Designing a minibinder against an Amycolatopsis Mce-associated membrane protein

This site on the Mce-associated membrane protein from Amycolatopsis poses a problem of mixed chemistry. Its strands and a neighbouring helix place greasy side chains among hydroxyl groups, charges and exposed backbone. A binder has to cover the hydrocarbon without burying polar groups that then lack a partner.

Target sequence: MSALTVVLLAAAGWFGFQAHQSTTSGLAANTAFSDSATTSAVTGQLSAAFEAVFSLDYQDVAKTQRAADEYLTGNAVTQYRQLLSAVQQQAVPNHLTLTSRVRTIGIKDITGTTAHVLVFADQTTSRAGIPDTSSGGAQVRLTATEDNGHWRISDIAVL

Starting binder, 64 residues: QSFIEVFLELLKDTIEDDNEFLVKFNLKSFKEDGAVPEYKKELKEFLKKYKGDDWKEYYKEYLQ

Backbone model:
């Protein structure tokens, strides 16, 4: 149970880092898009989104699905389903709680309405009535897209 | 891939893009997370390699 949750989000067993050979995103962008206001919006909104979609309470699994509907778009919808299906299937039978907390977000770039970030999170699983807990770290690359100030996760790569 | 390897790849990418604002943002975030003591050697070697003569200023600001 606990090892399964850690393996799904914390394990670096699968990697797919794709380095772009060239980027033109380094051109002089509006300072507001690359300054503290923009980085604060990206880090704050993506931290909240990540914590909401990667946290699950067996007593209210629908809350997590509503968060997924709110914060995910594009490829992330299918990727999330694949990543979380086993945890979601085990949540009610095993009285499982998964809590994800973002430690920090690193920003690779923010260009126009697209951001590429790296999330470092701590994840804890527990089962009701059992004092033992399982914890682990996760490293996840996210691509996010913005619409009218609302950032959504459009791609997820667990590292 | 370990946490520090992933973080250093991120820093390398921002340096290669010549985005000094994000280089400093990411180093500040790493320091504020409290992770510097564990990876101080790796970060020092990285700074020497990629920041050249400026590496001591980055070390003073972000690794101490």
């Amino acid at each position: 149970m606990s090892a399964l949750t850690v393996v799904l989000l914390a394990a670096a067993g699968w990697f797919g880092f794709q380095a772009h050979q060239s980027t033109t995103s380094g051109l002089a962008a509006n300072t507001a898009f690359s300054d503290s206001a923009t980085t604060s919006a990206v880090t704050g909104q993506l931290s909240a989104a990540f914590e909401a979609v990667f946290s699950l309470d067996y007593q209210d699994v629908a809350k997590t699905q509503r968060a997924a509907d709110e914060y995910l778009t594009g490829n992330a919808v299918t990727q999330y389903r694949q990543l979380l299906s086993a945890v979601q299937q085990q949540a009610v039978p095993n009285h499982l709680t998964l809590t994800s907390r973002v430690r920090t977000i690193g920003i690779k770039d923010i260009t126009g309405t697209t951001a590429h970030v790296l999330v470092f999170a701590d994840q804890t699983t527990s089962r009701a009535g059992i004092p033992d807990t399982s914890s682990g770290g996760a490293q996840v690359r996210l691509t996010a897209t913005e619409d009218n100030g609302h950032w959504r996760i459009s791609d997820i790569a667990v590292l | 891939q370990s946490f520090i390897e992933v973080f250093l790849e991120l820093l390398k990418d921002t340096i290669e893009d010549d985005n000094e604002f994000l280089v400093k943002f990411n180093l500040k975030s790493f320091k504020e997370d409290g992770a510097v003591p564990e990876y101080k050697k790796e970060l020092k070697e990285f700074l020497k390699k990629y920041k050249g003569d400026d590496w001591k200023e980055y070390y003073k600001e972000y690794l101490q």

All structures and binding changes here are computed by a model that scores predicted interfaces, and none is measured. The starting binder lays its first helix across target Leu118, Phe120 and Lys108, while its second helix runs beside the target strand from Arg103 to Ile107 and reaches target Thr39. Each trial makes one or more substitutions in the current lead, the best binder so far, and is compared with it.

1. The first trial combines p.Leu10Val and p.Phe21Tyr. Binder Leu10 rests on target Gly106, Lys108 and Leu118, and Phe21 covers target Ser34, Asp35, Ser36 and Thr39. The variant ranks lower. It has no reliable predicted placement, so contacts cannot explain the loss. Valine may be too short, but the added hydroxyl at 21 could also be responsible.

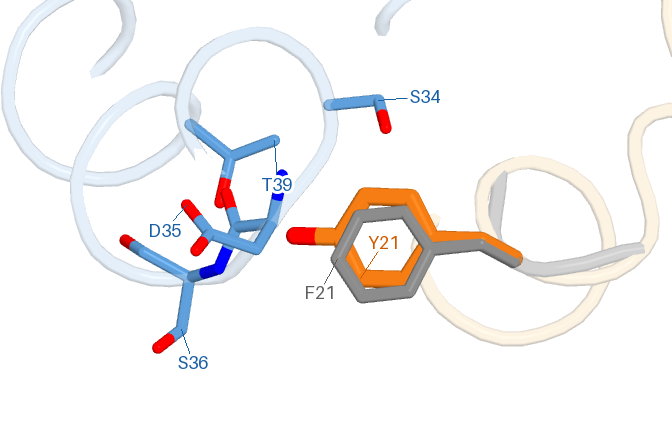
The p.Phe21Tyr variant is laid onto the earlier pose near target Ser34, Asp35, Ser36 and Thr39, with the old side chain gray, the new one orange and target residues blue. These views use one predicted model apiece and draw its polar contacts as dashes; the discussion ignores those that don't recur across predictions.

2. Next come p.Leu22Glu and p.Phe25Tyr in the second helix. Both original residues touch target Ile107, and Phe25 also meets target Thr39. The pair is inferior by the score, and the model cannot settle on a binding mode. A carboxylate beside isoleucine is a plausible liability, although neither substitution is tested alone.

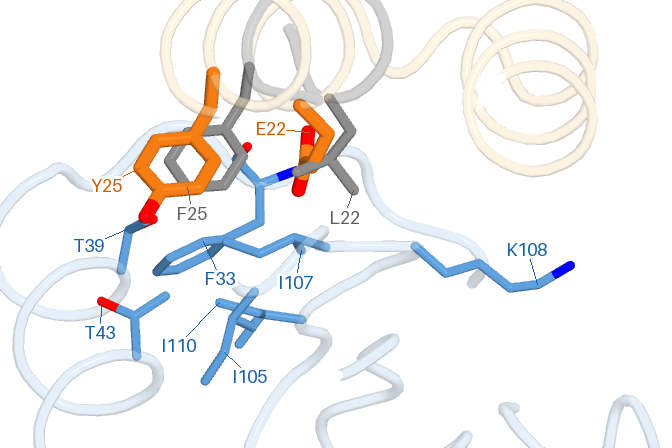
The p.Phe25Tyr and p.Leu22Glu sites are shown with target residues including Thr39, Thr43, Ile105 and Ile107.

3. This trial brings p.Glu9Arg, p.Leu10Thr and p.Ser29Tyr. Glu9 has no consistent partner, Leu10 sits between target Gly106, Lys108 and Leu118, and Ser29 grazes target Thr104 and Ile105. The combination is predicted to diminish binding greatly. No dependable structure emerges, though a second loss with a short, branched residue at 10 hints that this position needs reach.

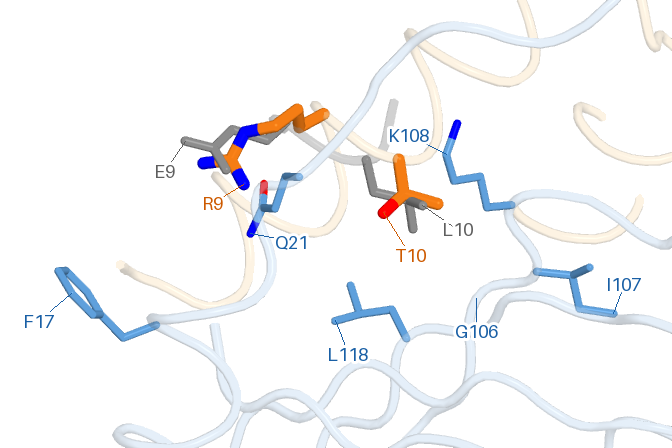
The p.Leu10Thr and p.Glu9Arg sites appear with target residues including Gly106, Ile107, Lys108 and Leu118.

4. The first helix receives p.Phe3Ile, p.Glu9Met and p.Thr14Gln. Phe3 lies against target Phe120 and Gln139, Thr14 touches target Lys108, and Glu9 makes no lasting contact. This design ranks far lower. Its position on the target is uncertain; losing the aromatic pairing with Phe120 is one possible cause among the three changes.

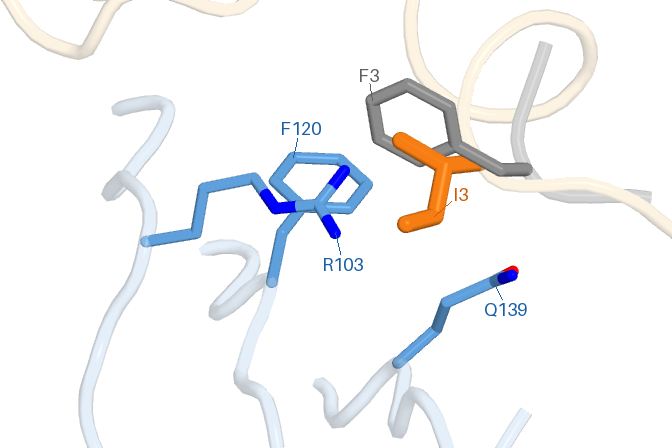
Target Arg103, Phe120 and Gln139 are drawn around p.Phe3Ile.

5. Here the substitutions are p.Asp13Glu, p.Asn26Ala and p.Ser29Trp. Asp13 contacts target Lys108, and Ser29 skims the target strand. Asn26 lies over target Gly106 and hydrogen-bonds to the backbone of target Ile107. By the score, the result is far inferior, with no trustworthy pose. Alanine cannot form that side-chain bond and tryptophan may crowd the strand, but their effects cannot be separated.

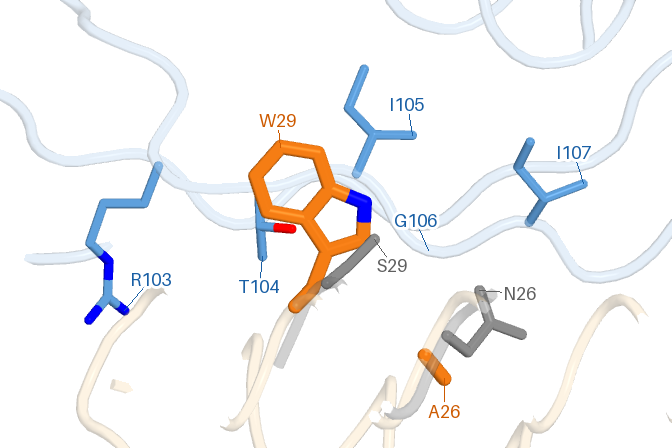
The variant carrying p.Ser29Trp and p.Asn26Ala is laid onto the earlier pose beside target Arg103 through Ile107.

6. This trial pairs p.Leu10Tyr with p.Phe25Tyr. Leu10 contacts target Gly106, Lys108 and Leu118, while Phe25 contacts target Thr39 and Ile107. The pair ranks higher and becomes the current lead. In a shifted pose, Tyr10 spans target Ile107, Lys108, Val117 and Leu118 and hydrogen-bonds to the Val117 backbone. Tyr25 keeps the old contacts and adds a bond to the backbone of target Ile105, while binder Asp13 gains a salt bridge with target Lys108. Tyrosine plausibly suits this surface because its ring covers hydrocarbon while its hydroxyl pairs with backbone. The two substitutions share the credit, and Tyr25's presence here makes Glu22 the likelier problem in trial 2.

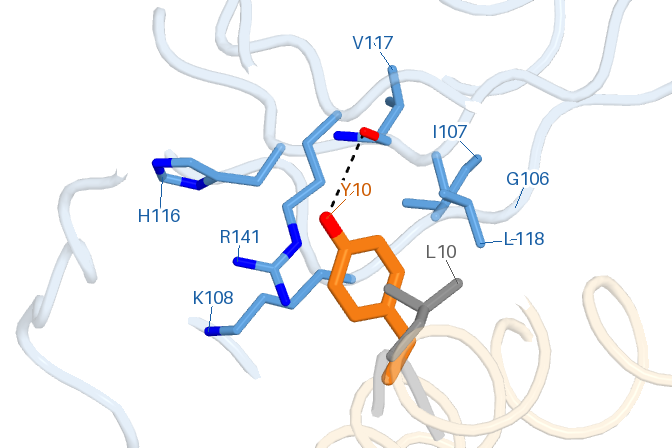
The p.Leu10Tyr site is shown with target residues including Ile107, Lys108, Val117 and Leu118.

7. The single substitution p.Val6Trp replaces a small residue nestled against target Leu118, Arg141 and Leu159. The model predicts it to diminish binding sharply and cannot place the variant with confidence. The likely reason is size, since an indole needs much more room than valine.

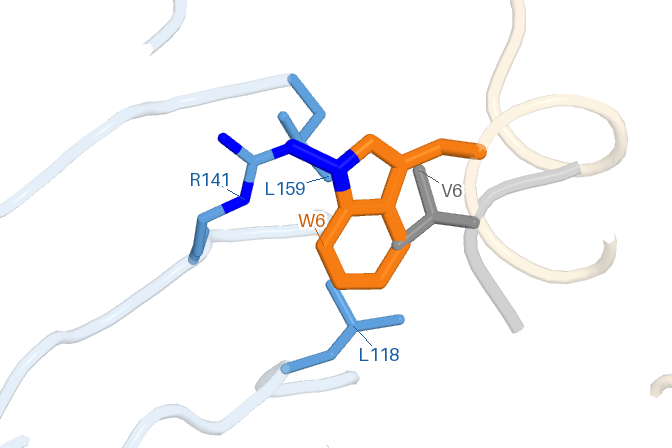
Target Leu118, Arg141 and Leu159 surround p.Val6Trp.

8. Now p.Ser2Asn, p.Phe21His and p.Ala35Leu are made together. Ser2 only brushes target Leu159, Phe21 leans on target Asp35 and Ser36, and binder Ala35 has no regular partner. The trio is far superior by the score and is carried forward. His21 retains those contacts and adds hydrogen bonds to target Thr39 and the Asp35 backbone, suggesting that a polar ring suits this polar patch. Binder Leu35 reaches target Arg103 and Thr104 from the third helix, while Asn2 stays peripheral. Tyr25 gains contact with target Thr43, although Tyr10 loses its backbone bond. No one substitution can claim the gain.

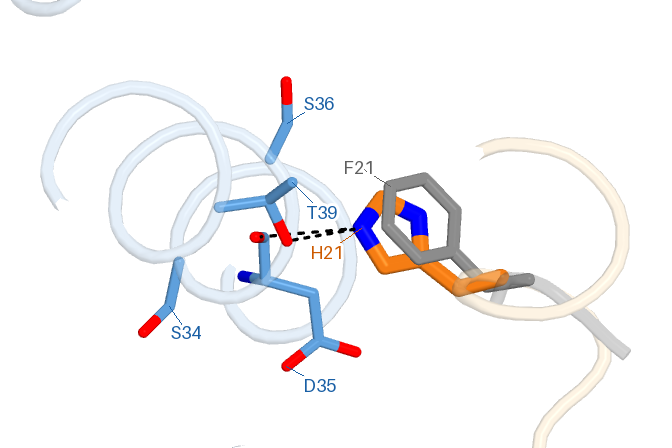
The p.Phe21His site is drawn with target Ser34, Asp35, Ser36 and Thr39.

9. The next pair is p.Tyr10His and p.Leu35Ser. Tyr10 covers target Ile107, Lys108, Val117 and Leu118, and binder Leu35 meets target Arg103 and Thr104. The variant ranks much lower. His10 bonds to the backbone of target Gly106 and Lys108 but no longer touches Val117, and Ser35 finds no stable partner. The new hydrogen bonds apparently do not compensate for the lost hydrophobic coverage, though the blame cannot be divided.

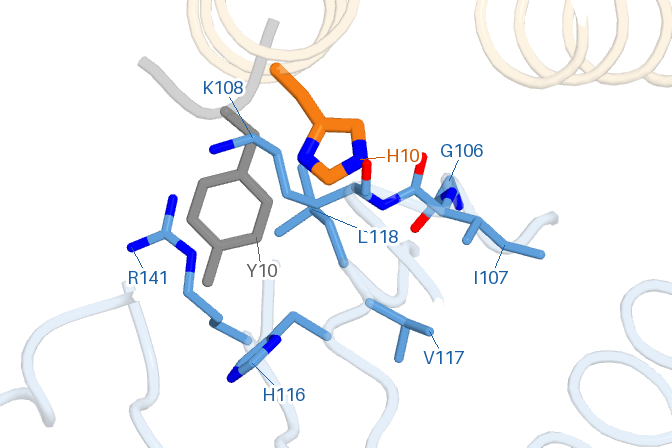
The p.Tyr10His site appears among target residues including Gly106, Lys108, Val117 and Leu118.

10. With p.Phe7His, the ring resting on target Gly106 becomes smaller and more polar. A large drop in binding is predicted, so this substitution diminishes the design's standing considerably. His7 contacts target Leu118 instead. Glycine has no side chain and leaves a flat patch that phenylalanine may cover well, whereas histidine probably pays to shed water without gaining a hydrogen bond.

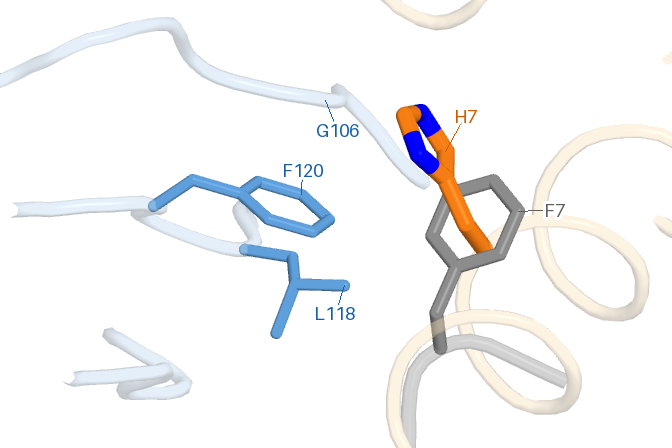
Target Gly106, Leu118 and Phe120 are shown near p.Phe7His.

11. The substitution p.Asp33Gly removes a side chain that touches target Arg103 and Thr104 and hydrogen-bonds to the latter. The design ranks higher and takes over as the current lead. Gly33 uses its backbone to bond to target Arg103. Binder Ser29 gains hydrogen bonds with target Thr104 and the Ile105 backbone, and Tyr25 now rests against Ile105 too. Removing the side chain seems to let the second helix settle more closely along the strand.

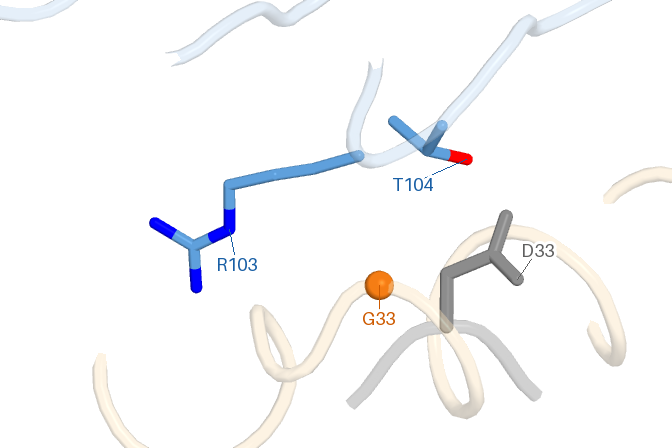
The p.Asp33Gly site lies beside target Arg103 and Thr104.

12. In p.Asn26Asp, a carboxylate replaces the amide that hydrogen-bonds to the backbone of target Ile107. Despite the similar shape, the variant is far inferior by the score. Asp26 keeps a bond to that backbone and touches target Gly106 and Ile107, but the pose shifts and binder Val6 loses target Arg141 and Leu159. Aspartate may be costly to bury here, and it lacks asparagine's ability to donate a hydrogen bond.

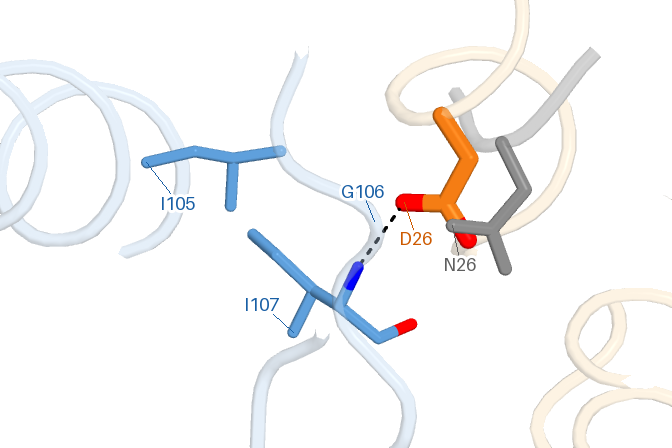
Target Ile105, Gly106 and Ile107 are drawn next to p.Asn26Asp.

13. This trial combines p.Phe7Ile, p.Leu22Ser and p.Phe30His. Phe7 covers target Gly106, Leu22 touches target Ile107, and Phe30 makes glancing contact with target Thr104. Together they are predicted to diminish binding substantially. The binder adopts a different pose, with Ile7 on target Leu118, Ser22 at target Trp14 and His30 bonded to target Gln139. Trimming hydrophobic side chains probably weakens the original arrangement, though no substitution is isolated.

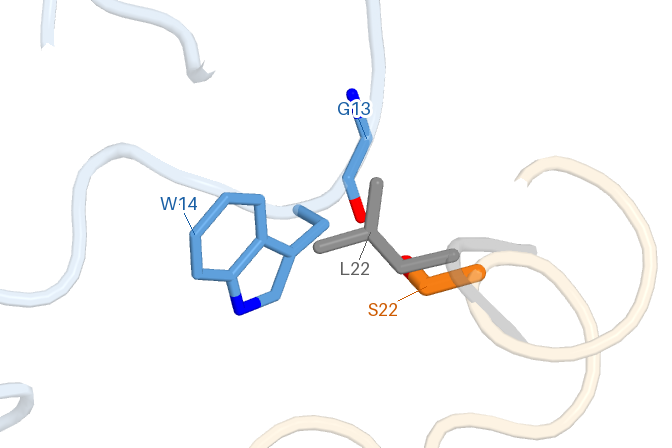
The p.Leu22Ser site is shown near target Gly13 and Trp14, with the old binder laid onto the new pose.

14. Next are p.Asn19Gln and p.Asn26Thr. Asn19 sits in a loop without a persistent partner, while Asn26 bonds to the backbone of target Ile107. This pair ranks lower. Thr26 preserves that bond and touches target Gly106, and Gln19 just reaches target Asp35. However, binder Tyr25 loses both its contact and its hydrogen bond with target Ile105, so the residue at 26 may also help position its neighbour.

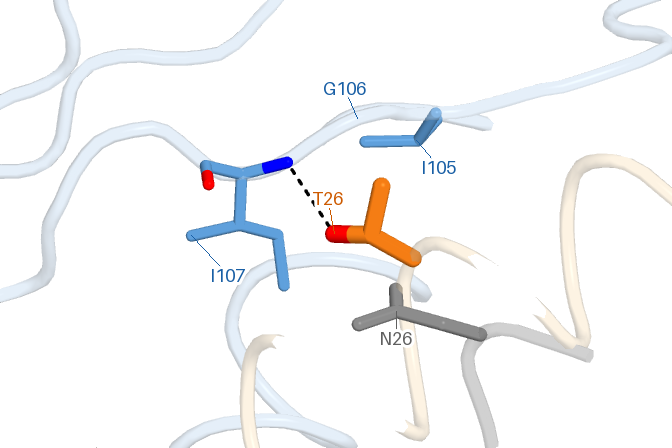
The p.Asn26Thr site is shown along target Ile105, Gly106 and Ile107.

15. The substitutions p.Phe3Trp and p.Asn26Glu alter both interface helices. Phe3 fits against target Leu118, Phe120 and Gln139, and Asn26 holds the backbone of target Ile107. The score rates the result as far inferior, and no convincing complex is predicted. Glutamate repeats the charge tried in trial 12, but the larger ring may also contribute.

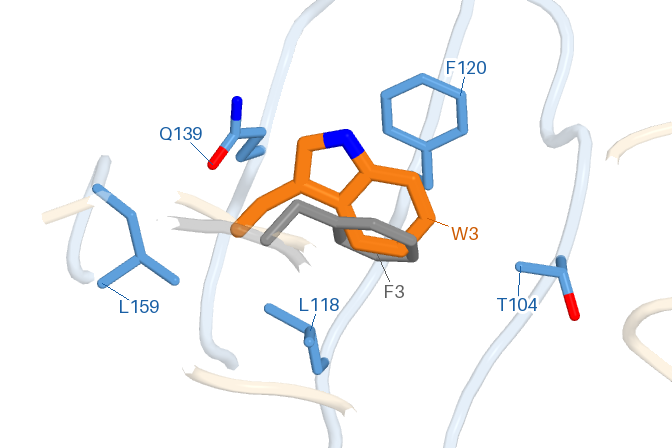
The p.Phe3Trp site appears with target Thr104, Leu118, Phe120, Gln139 and Leu159.

16. Now p.Phe3Trp is made alone, enlarging the ring that meets target Leu118, Phe120 and Gln139. It ranks lower. Trp3 keeps all three contacts and adds target Thr104, so the contacts do not explain the decline. The milder loss suggests that Glu26 adds its own penalty in trial 15.

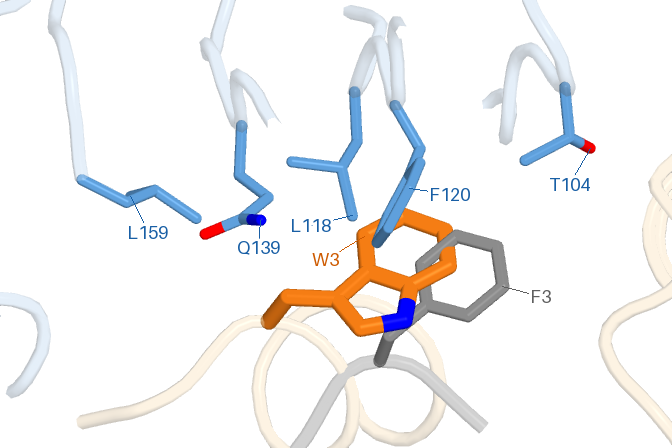
Target Thr104, Leu118, Phe120, Gln139 and Leu159 are drawn around p.Phe3Trp as a single substitution.

17. This trial makes p.Thr14Leu, p.Tyr25Gln and p.Gly33Asn. Thr14 grazes target Ile107 and Lys108, and Gly33 bonds to target Arg103. Tyr25 covers target Thr39, Thr43, Ile105 and Ile107 and bonds to the Ile105 backbone. The set is predicted to diminish binding severely. In a shifted pose, Gln25 only skims target Ser36 and Thr39, and binder His21 loses both hydrogen bonds. Leu14 remains marginal, while Asn33 bonds to target Arg103 and Thr104. Losing the ring at 25 is a likely cause, though restoring bulk at 33 may matter too.

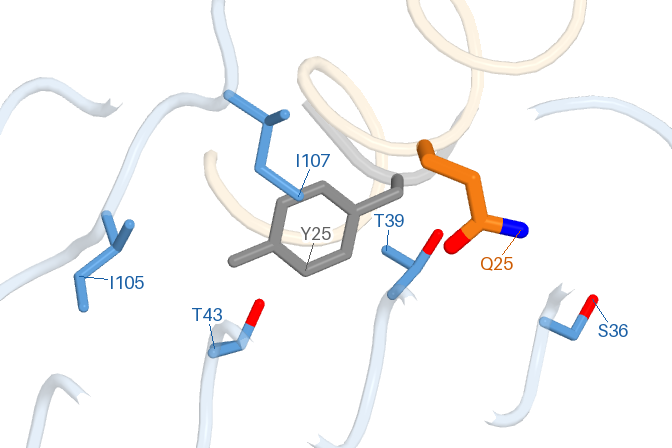
The p.Tyr25Gln site is shown with target Ser36, Thr39, Thr43, Ile105 and Ile107.

The best design overall comes from trial 11 and carries p.Ser2Asn, p.Leu10Tyr, p.Phe21His, p.Phe25Tyr, p.Asp33Gly and p.Ala35Leu. It ranks far higher than the starting binder, and its interface is predicted with confidence.

Final binder: QNFIEVFLEYLKDTIEDDNEHLVKYNLKSFKEGGLVPEYKKELKEFLKKYKGDDWKEYYKEYLQ

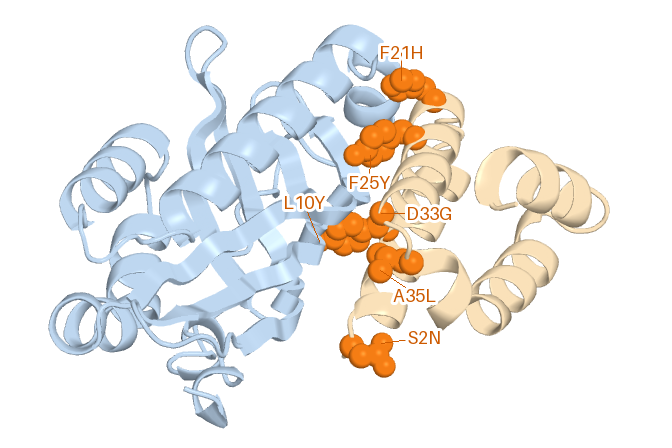
The final complex shows the target in pale blue and the binder in pale orange, with side chains that differ from the start as orange spheres.

On the binder's first helix, the predictions favor phenylalanine at 3 against target Phe120, compact valine at 6 beside target Leu118 and Leu159, and phenylalanine at 7 over target Gly106. Tyrosine at 10 spans two target strands, and aspartate at 13 pairs with target Lys108.

On the second helix, they favor histidine at 21 for target Asp35 and Thr39, leucine at 22 for target Ile107, and tyrosine at 25 for both coverage and a backbone bond. Neutral asparagine at 26, small serine at 29 and glycine at 33 follow the target strand closely. Binder Leu35 adds hydrophobic contact, with target Phe120 in the final model. Several of these preferences rest only on combined substitutions.

The clearest things to avoid are tryptophan at 3 or 6, histidine at 7 and a negative charge at 26. Less certain warnings apply to short residues at 10, polar ones at 22, bulky ones at 29 and loss of the ring at 25. Overall, the predictions favor well-fitted hydrophobic side chains supported by neutral hydrogen bonds to the target's backbone.